# Reading a minibinder interface, side chain by side chain

A tryptophan stands out on the helical face of our target, a PE domain-containing protein from Kutzneria (the sequence may be one domain of it). Several side chains of a 92-residue minibinder gather around its ring.

Target: MAGQIDVGGGYSIDIDDAKKFTDALQAQLDQLQIAQAQANRELVVFPPGHDDYSAAWANSANQMVTQHATWNQGKQQELADLIKKVNAVVEQYKQTEHDNTLRA

Starting binder: QSLKEELKEAIEEAIELLEELLEGSSDSYLKAYLSLKKGIVEEFAKFAKKFLKVKEDFKDEAEKHGLDEAKDWLDDEKEEKVKALENIFKII

The two are predicted to dock like this:
Amino acid sequence: MAGQIDVGGGYSIDIDDAKKFTDALQAQLDQLQIAQAQANRELVVFPPGHDDYSAAWANSANQMVTQHATWNQGKQQELADLIKKVNAVVEQYKQTEHDNTLRA
Amino acid sequence: QSLKEELKEAIEEAIELLEELLEGSSDSYLKAYLSLKKGIVEEFAKFAKKFLKVKEDFKDEAEKHGLDEAKDWLDDEKEEKVKALENIFKII
């Protein structure tokens, strides 16, 4: 089986498809960054009144926004790490083929 | 109200489409990518559901405690936040 890269979740990809895969991952990473910036601007909740119920509601909603932001940042890091892993394997494959070509 | 239902249906349709594309794809890189994307959409679905539930629960509290001005404001705020969630979903 020619050049396969393990990318998690039980999936392996053909090394010839590595650029297509990392381009898709980079696009998704960029979209996560844009989506989180918009969520930070638009989903923040202010209490509608001064009572304890208004404060508790705003706090609960904003905690959910913060928890989602933490998840989003972690997913961005996960995608960035996967891009690096795929690129590193591709570079190692290129050097192995270069060395084998020199032996011929 | 109807915007909330439209958002829920749009997210569910996207998840179903991703599942169909996963099962129909022969390319392993597409399967890996679509699996990652499905997980992102599913997590957004969980977040959106919980976020909107908190607003509905507070609307019920406002009714119980006679906070009529907050109740009216909450209806406008809910529609604004559903529109915001829709716009965010279109990005991912």

None of these binders has been made or assayed, so every structure and binding effect is a prediction. Each edit changes the binder, and each mutant is compared with the running best, initially the starting design.

## 1. Ile91Thr

Q: Ile91, on binder helix 3, touches target Gln31, Ile34, Ala35 and Gln38. Can threonine stand in?

A: The edit is predicted to be tolerated, but is not kept. Threonine retains the first three partners and hydrogen-bonds to Gln38, so this partly polar patch seems to suit either branched residue.

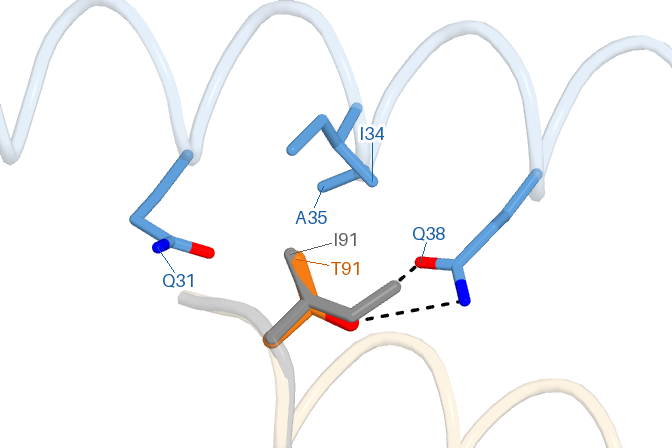
Ile91Thr beside target Gln31, Ile34, Ala35 and Gln38, with the old side chain gray, the new one orange and target residues blue. Each close-up shows one of several predicted models, with close polar atoms joined by dashes; the text goes by what most predictions agree on, which may be fewer bonds.

## 2. Leu36Ile

Q: Leu36, on binder helix 2, only grazes target Phe21, Leu25, Glu78, Leu79 and Leu82. Does its branching matter?

A: Isoleucine is predicted to be tolerated, and is not adopted. It brushes the same residues except Glu78; such loose contact probably demands no exact shape.

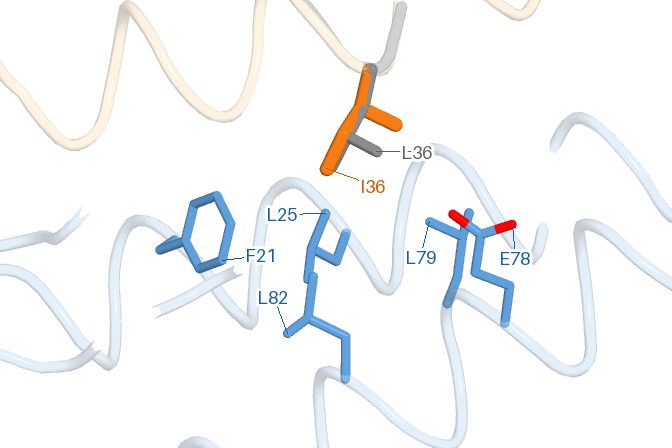
Leu36Ile near target Phe21, Leu25, Glu78, Leu79 and Leu82.

## 3. Lys37His

Q: Lys37, on helix 2, hydrogen-bonds to target Gln28. What will histidine do?

A: The prediction is a tolerated edit, leaving the running best unchanged. Histidine makes the same bond, suggesting that a polar partner suffices.

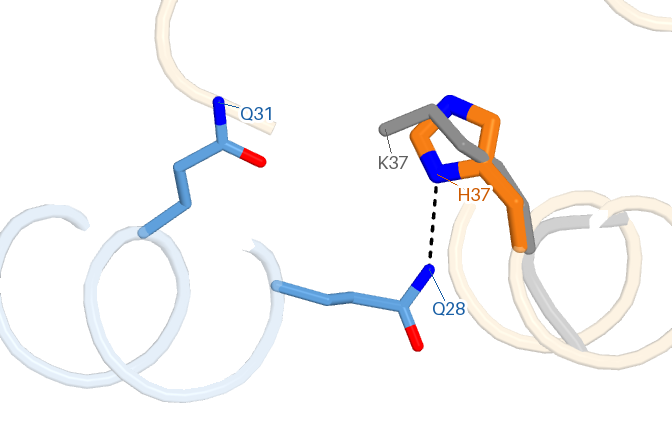
Lys37His with target Gln28 and Gln31.

## 4. Phe51His

Q: Phe51, on helix 2, nestles among target Leu43, Val45, Ala61 and Val65. Will another ring serve?

A: This edit is predicted to be severely damaging, and the binder can no longer be placed reliably. A smaller, polar ring probably pays to shed water here without finding hydrogen-bond partners.

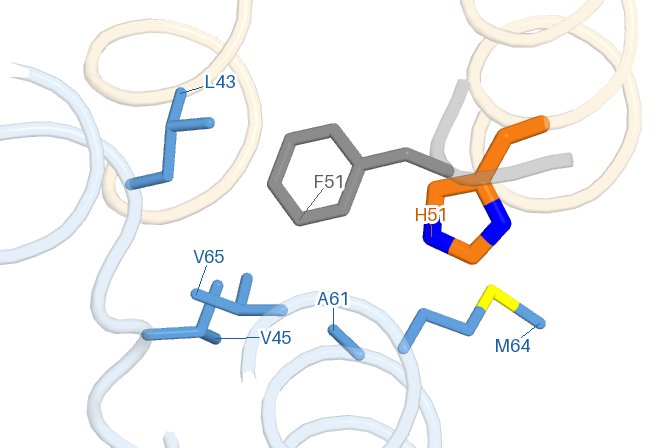
Phe51His, overlaid on the earlier pose, with target Leu43, Val45, Ala61, Met64 and Val65.

## 5. Val54Ile

Q: Val54, on helix 2, meets target Ala61 and Met64. What does an extra carbon do?

A: It is predicted to be tolerated, and valine stays. Isoleucine keeps Met64 and exchanges Ala61 for target Trp57 and Ser60, apparently an even trade.

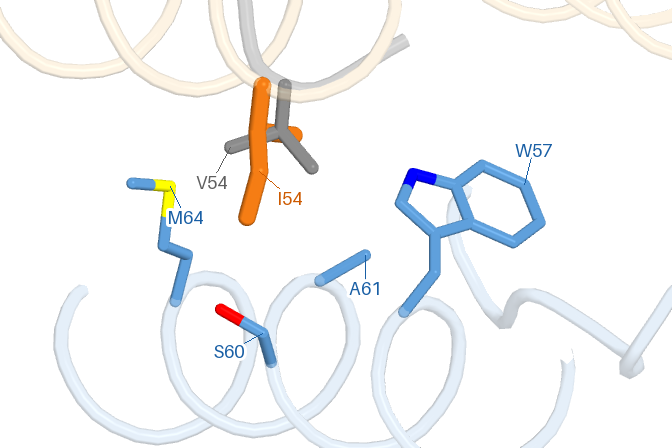
Val54Ile with target Trp57, Ser60, Ala61 and Met64.

## 6. Tyr29Arg

Q: Tyr29, early in helix 2, lies against target Ile13, Asp17, Lys20 and Phe21. How does arginine compare?

A: Arginine is predicted to be damaging. It retains only Ile13 and Phe21, while binder Lys31 and Ser35 lose target Tyr11. The flat ring may steady this end of the helix better than a flexible chain.

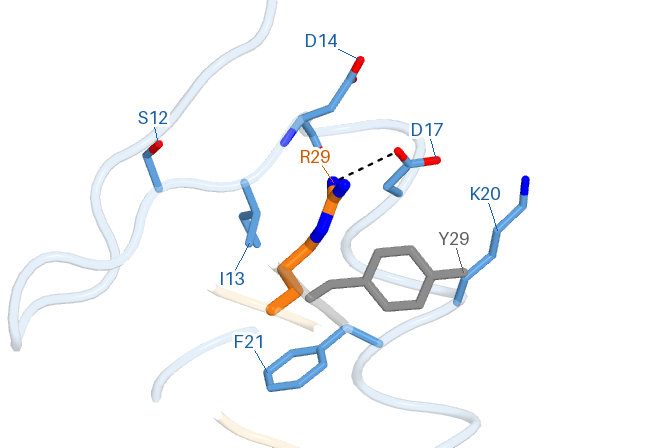
Tyr29Arg with target Ile13, Asp17, Lys20 and Phe21.

## 7. Leu67Tyr

Q: Leu67, in a binder loop, skims target Asp51. What comes of an aromatic ring there?

A: The mutant is predicted to be tolerated and is set aside. Tyrosine reaches target Tyr53, but binder Phe47, Phe51 and Val54 lose contacts, perhaps cancelling the gain.

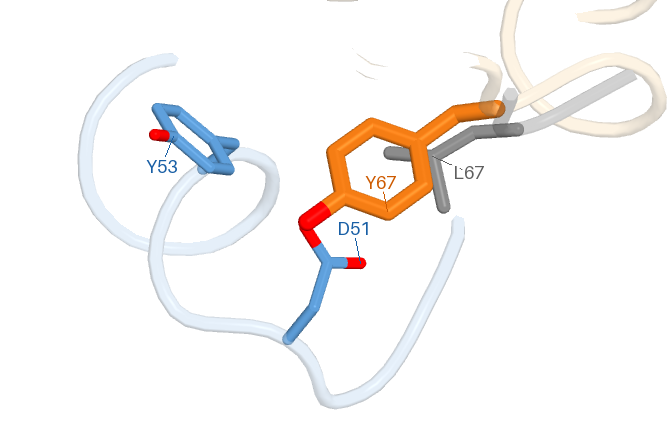
Leu67Tyr with target Asp51 and Tyr53.

## 8. Tyr33Ala

Q: Tyr33, on helix 2, touches target Phe21 and Ala24 and hydrogen-bonds to Gln28. What follows from trimming it to alanine?

A: The edit is predicted to be advantageous, and this mutant becomes the running best. Alanine still touches Phe21 and bonds to Gln28 through its own backbone, while binder Lys37 moves its hydrogen bond to target Gln31. Less bulk may let the helix settle more comfortably.

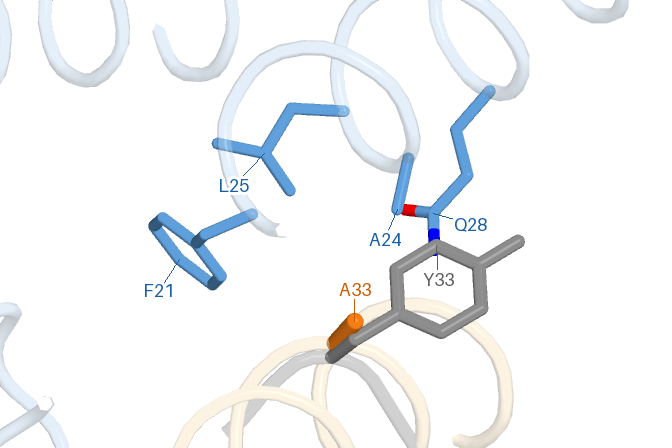
Tyr33Ala with target Phe21, Ala24, Leu25 and Gln28.

## 9. Trp73Val

Q: Trp73, on helix 3, rests against target Pro48 and Trp57. Is valine enough?

A: Severe damage is predicted, with no dependable model of the complex. Valine probably cannot replace the broad indole surface that meets the proline ring.

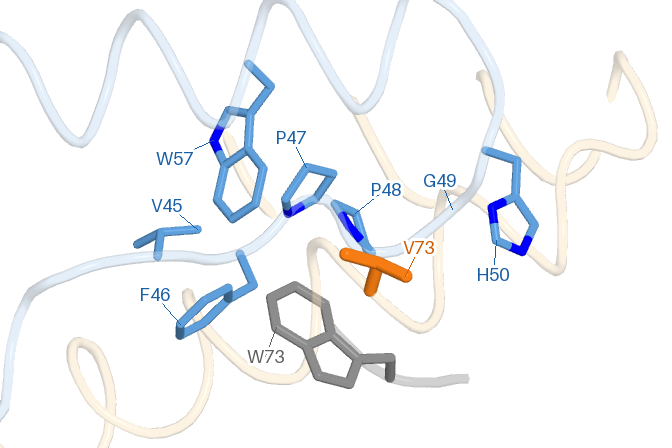
Trp73Val, overlaid on the earlier pose, with target Phe46, Pro48 and Trp57.

## 10. Ala32Gly

Q: Ala32, on helix 2, contacts target Tyr11 and Phe21. How much does its methyl group matter?

A: Removing it is predicted to be highly damaging, and the binding arrangement becomes uncertain. Glycine may both leave a gap beside these rings and loosen the helix.

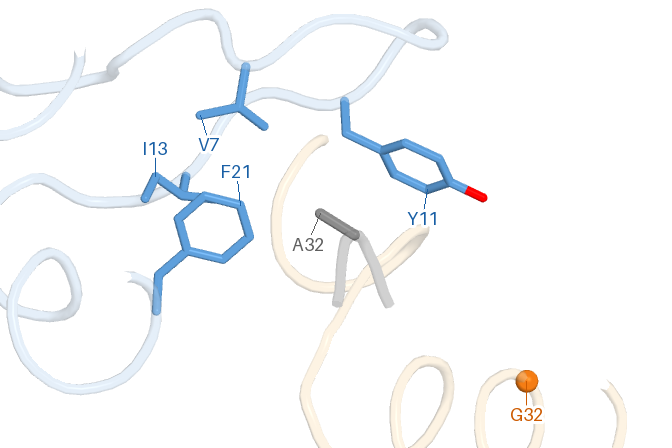
Ala32Gly, overlaid on the earlier pose, with target Val7, Tyr11, Ile13 and Phe21.

## 11. Glu61Gly

Q: Glu61, late in helix 2, makes glancing contact with target Tyr53. How does glycine fare here?

A: It is predicted to be tolerated, though not carried forward. Tyr53 remains just within reach and gains a hydrogen bond from the backbone of binder Phe58. The glutamate seems to contribute little in this design.

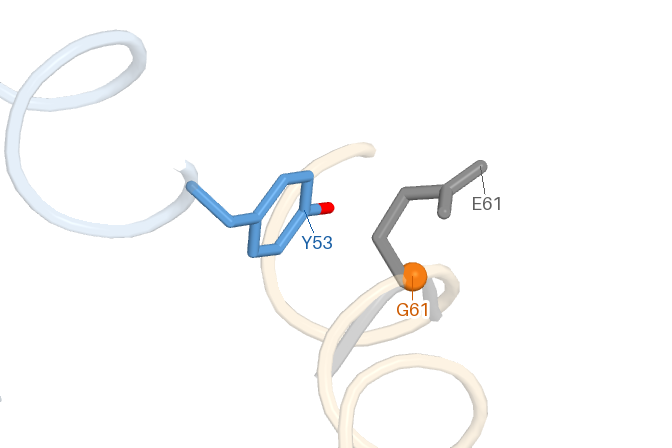
Glu61Gly with target Tyr53.

## 12. Phe58Gln

Q: Phe58, on helix 2, contacts target Pro48, Tyr53, Ser54 and Trp57. What happens with a polar amide instead?

A: Glutamine is predicted to be advantageous and joins Ala33 in the running best. It lies against Trp57 and hydrogen-bonds to that residue's backbone, and binder Glu61 now bonds to Trp57 too. These polar links plausibly outweigh the lost ring contacts.

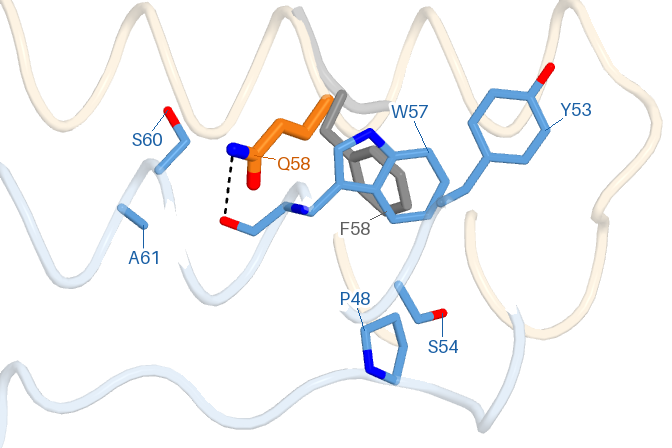
Phe58Gln with target Pro48, Tyr53, Ser54 and Trp57.

## 13. Glu43Asp

Q: Binder Glu43, on helix 2, leans on target Trp71. What if the acid is shortened?

A: The edit is predicted to be damaging, even though aspartate adds a hydrogen bond to Trp71 and a salt bridge to target Lys75. Elsewhere contacts shift both ways, with binder Phe51 losing target Val45 and Val65. The shorter acid may bond at the expense of the wider fit.

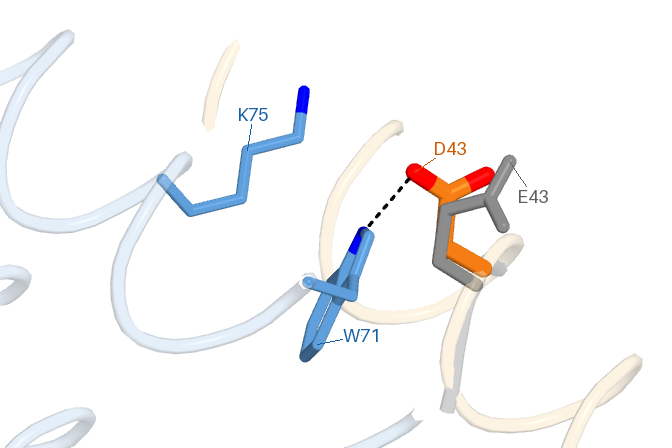
Glu43Asp with target Trp71 and Lys75.

## 14. Glu43Leu

Q: Would a hydrocarbon suit target Trp71 in place of the same glutamate?

A: Leucine is predicted to be severely damaging, yielding no trustworthy placement. Together with the aspartate result, this suggests that the position needs both glutamate's reach and its polar tip.

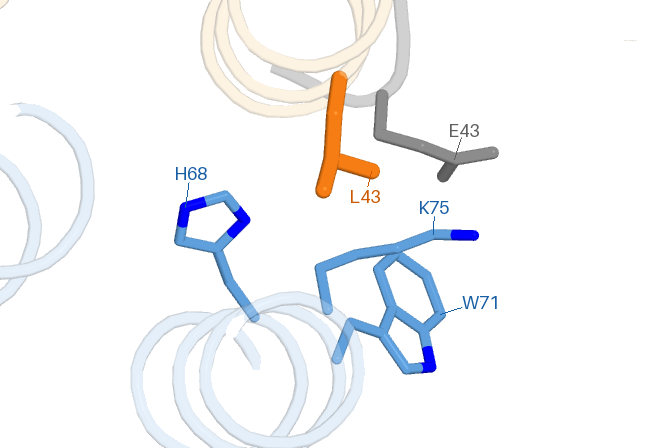
Glu43Leu with target His68, Trp71 and Lys75.

## 15. Leu74Tyr

Q: Leu74, on helix 3, touches target Pro48 and Trp57. What does tyrosine make of that space?

A: The predicted effect is damaging. Tyrosine keeps Trp57 but loses Pro48, and the hydrogen bonds from binder Gln58 and Glu61 to Trp57 disappear. The larger ring probably crowds that arrangement.

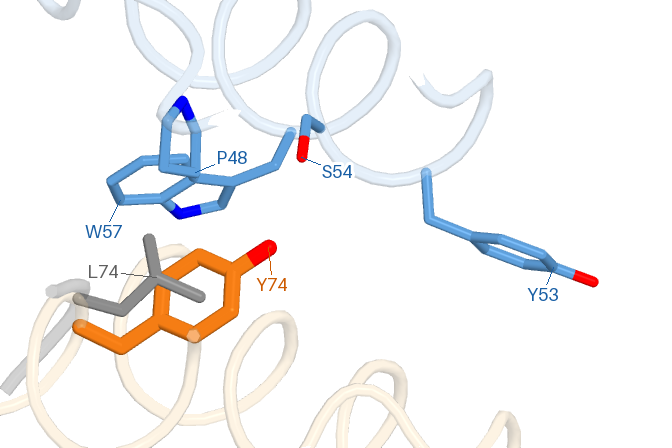
Leu74Tyr with target Pro48, Tyr53, Ser54 and Trp57.

## 16. Val54Pro

Q: In the running best, binder Val54 touches target Met64. Can proline take its place?

A: Proline is predicted to be highly damaging, leaving the binder's position unresolved. Since isoleucine was tolerated earlier, the likely cause is the backbone: proline lacks an amide hydrogen and can kink a helix.

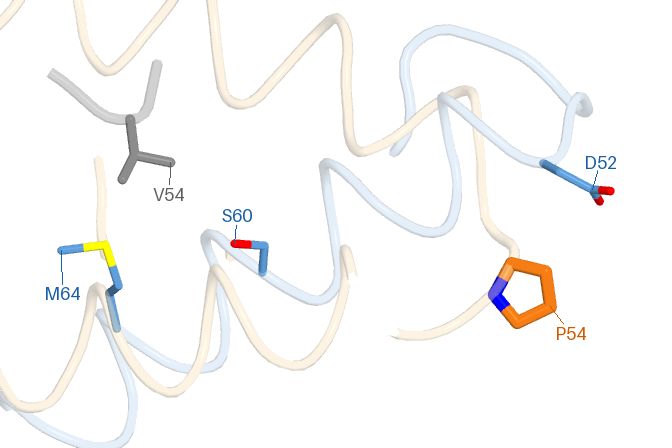
Val54Pro, overlaid on the earlier pose, with target Asp52, Ser60 and Met64.

## 17. His65Asn

Q: His65, at the end of helix 2, both touches and hydrogen-bonds to target Tyr53. Can asparagine do the same job?

A: The edit is predicted to be damaging. Both interactions survive, and distant contacts are gained as well as lost, so the contacts offer no clear explanation.

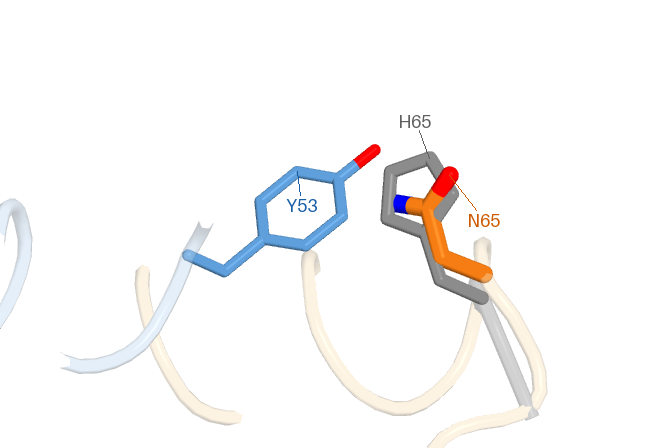
His65Asn with target Tyr53.

## What the target wants

The overall best is Tyr33Ala/Phe58Gln, predicted to be much better than the starting binder, with a confidently modelled interface.

Final binder: QSLKEELKEAIEEAIELLEELLEGSSDSYLKAALSLKKGIVEEFAKFAKKFLKVKEDQKDEAEKHGLDEAKDWLDDEKEEKVKALENIFKII

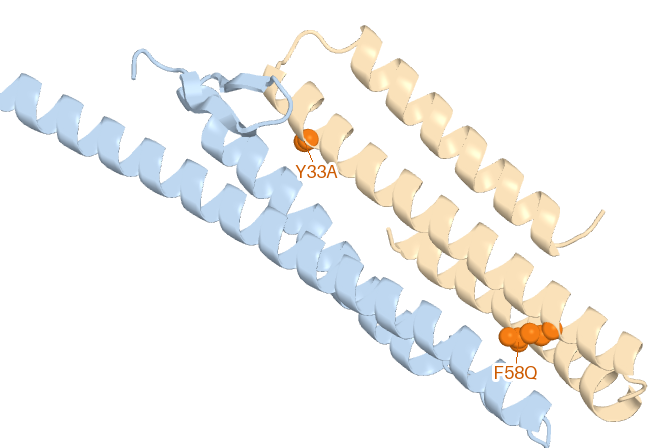
The final complex, with the target pale blue, the binder pale orange and the side chains changed from the start as orange spheres.

The predictions favor a binder that keeps its nonpolar anchors: Phe51 among target Val45, Ala61, Met64 and Val65; Trp73 and Leu74 around target Pro48; and Tyr29 and Ala32 against target Phe21. Binder Phe47, Ile40 and Ile88 also cover the target, though they were never varied.

Beside those anchors, the predictions favor a small residue at binder position 33, glutamine at 58 to bond with the backbone of target Trp57, glutamate at 43 against target Trp71, and histidine at 65 against target Tyr53. Binder positions 36, 37, 61, 67 and 91 each accepted the substitution tried, and 54 accepted isoleucine.

They argue against a polar ring at binder position 51, arginine at 29, smaller residues at 32 or 73, aspartate or leucine at 43, extra bulk at 74 and proline at 54. An added hydrogen bond or salt bridge does not by itself improve predicted binding; the surrounding fit has to hold too.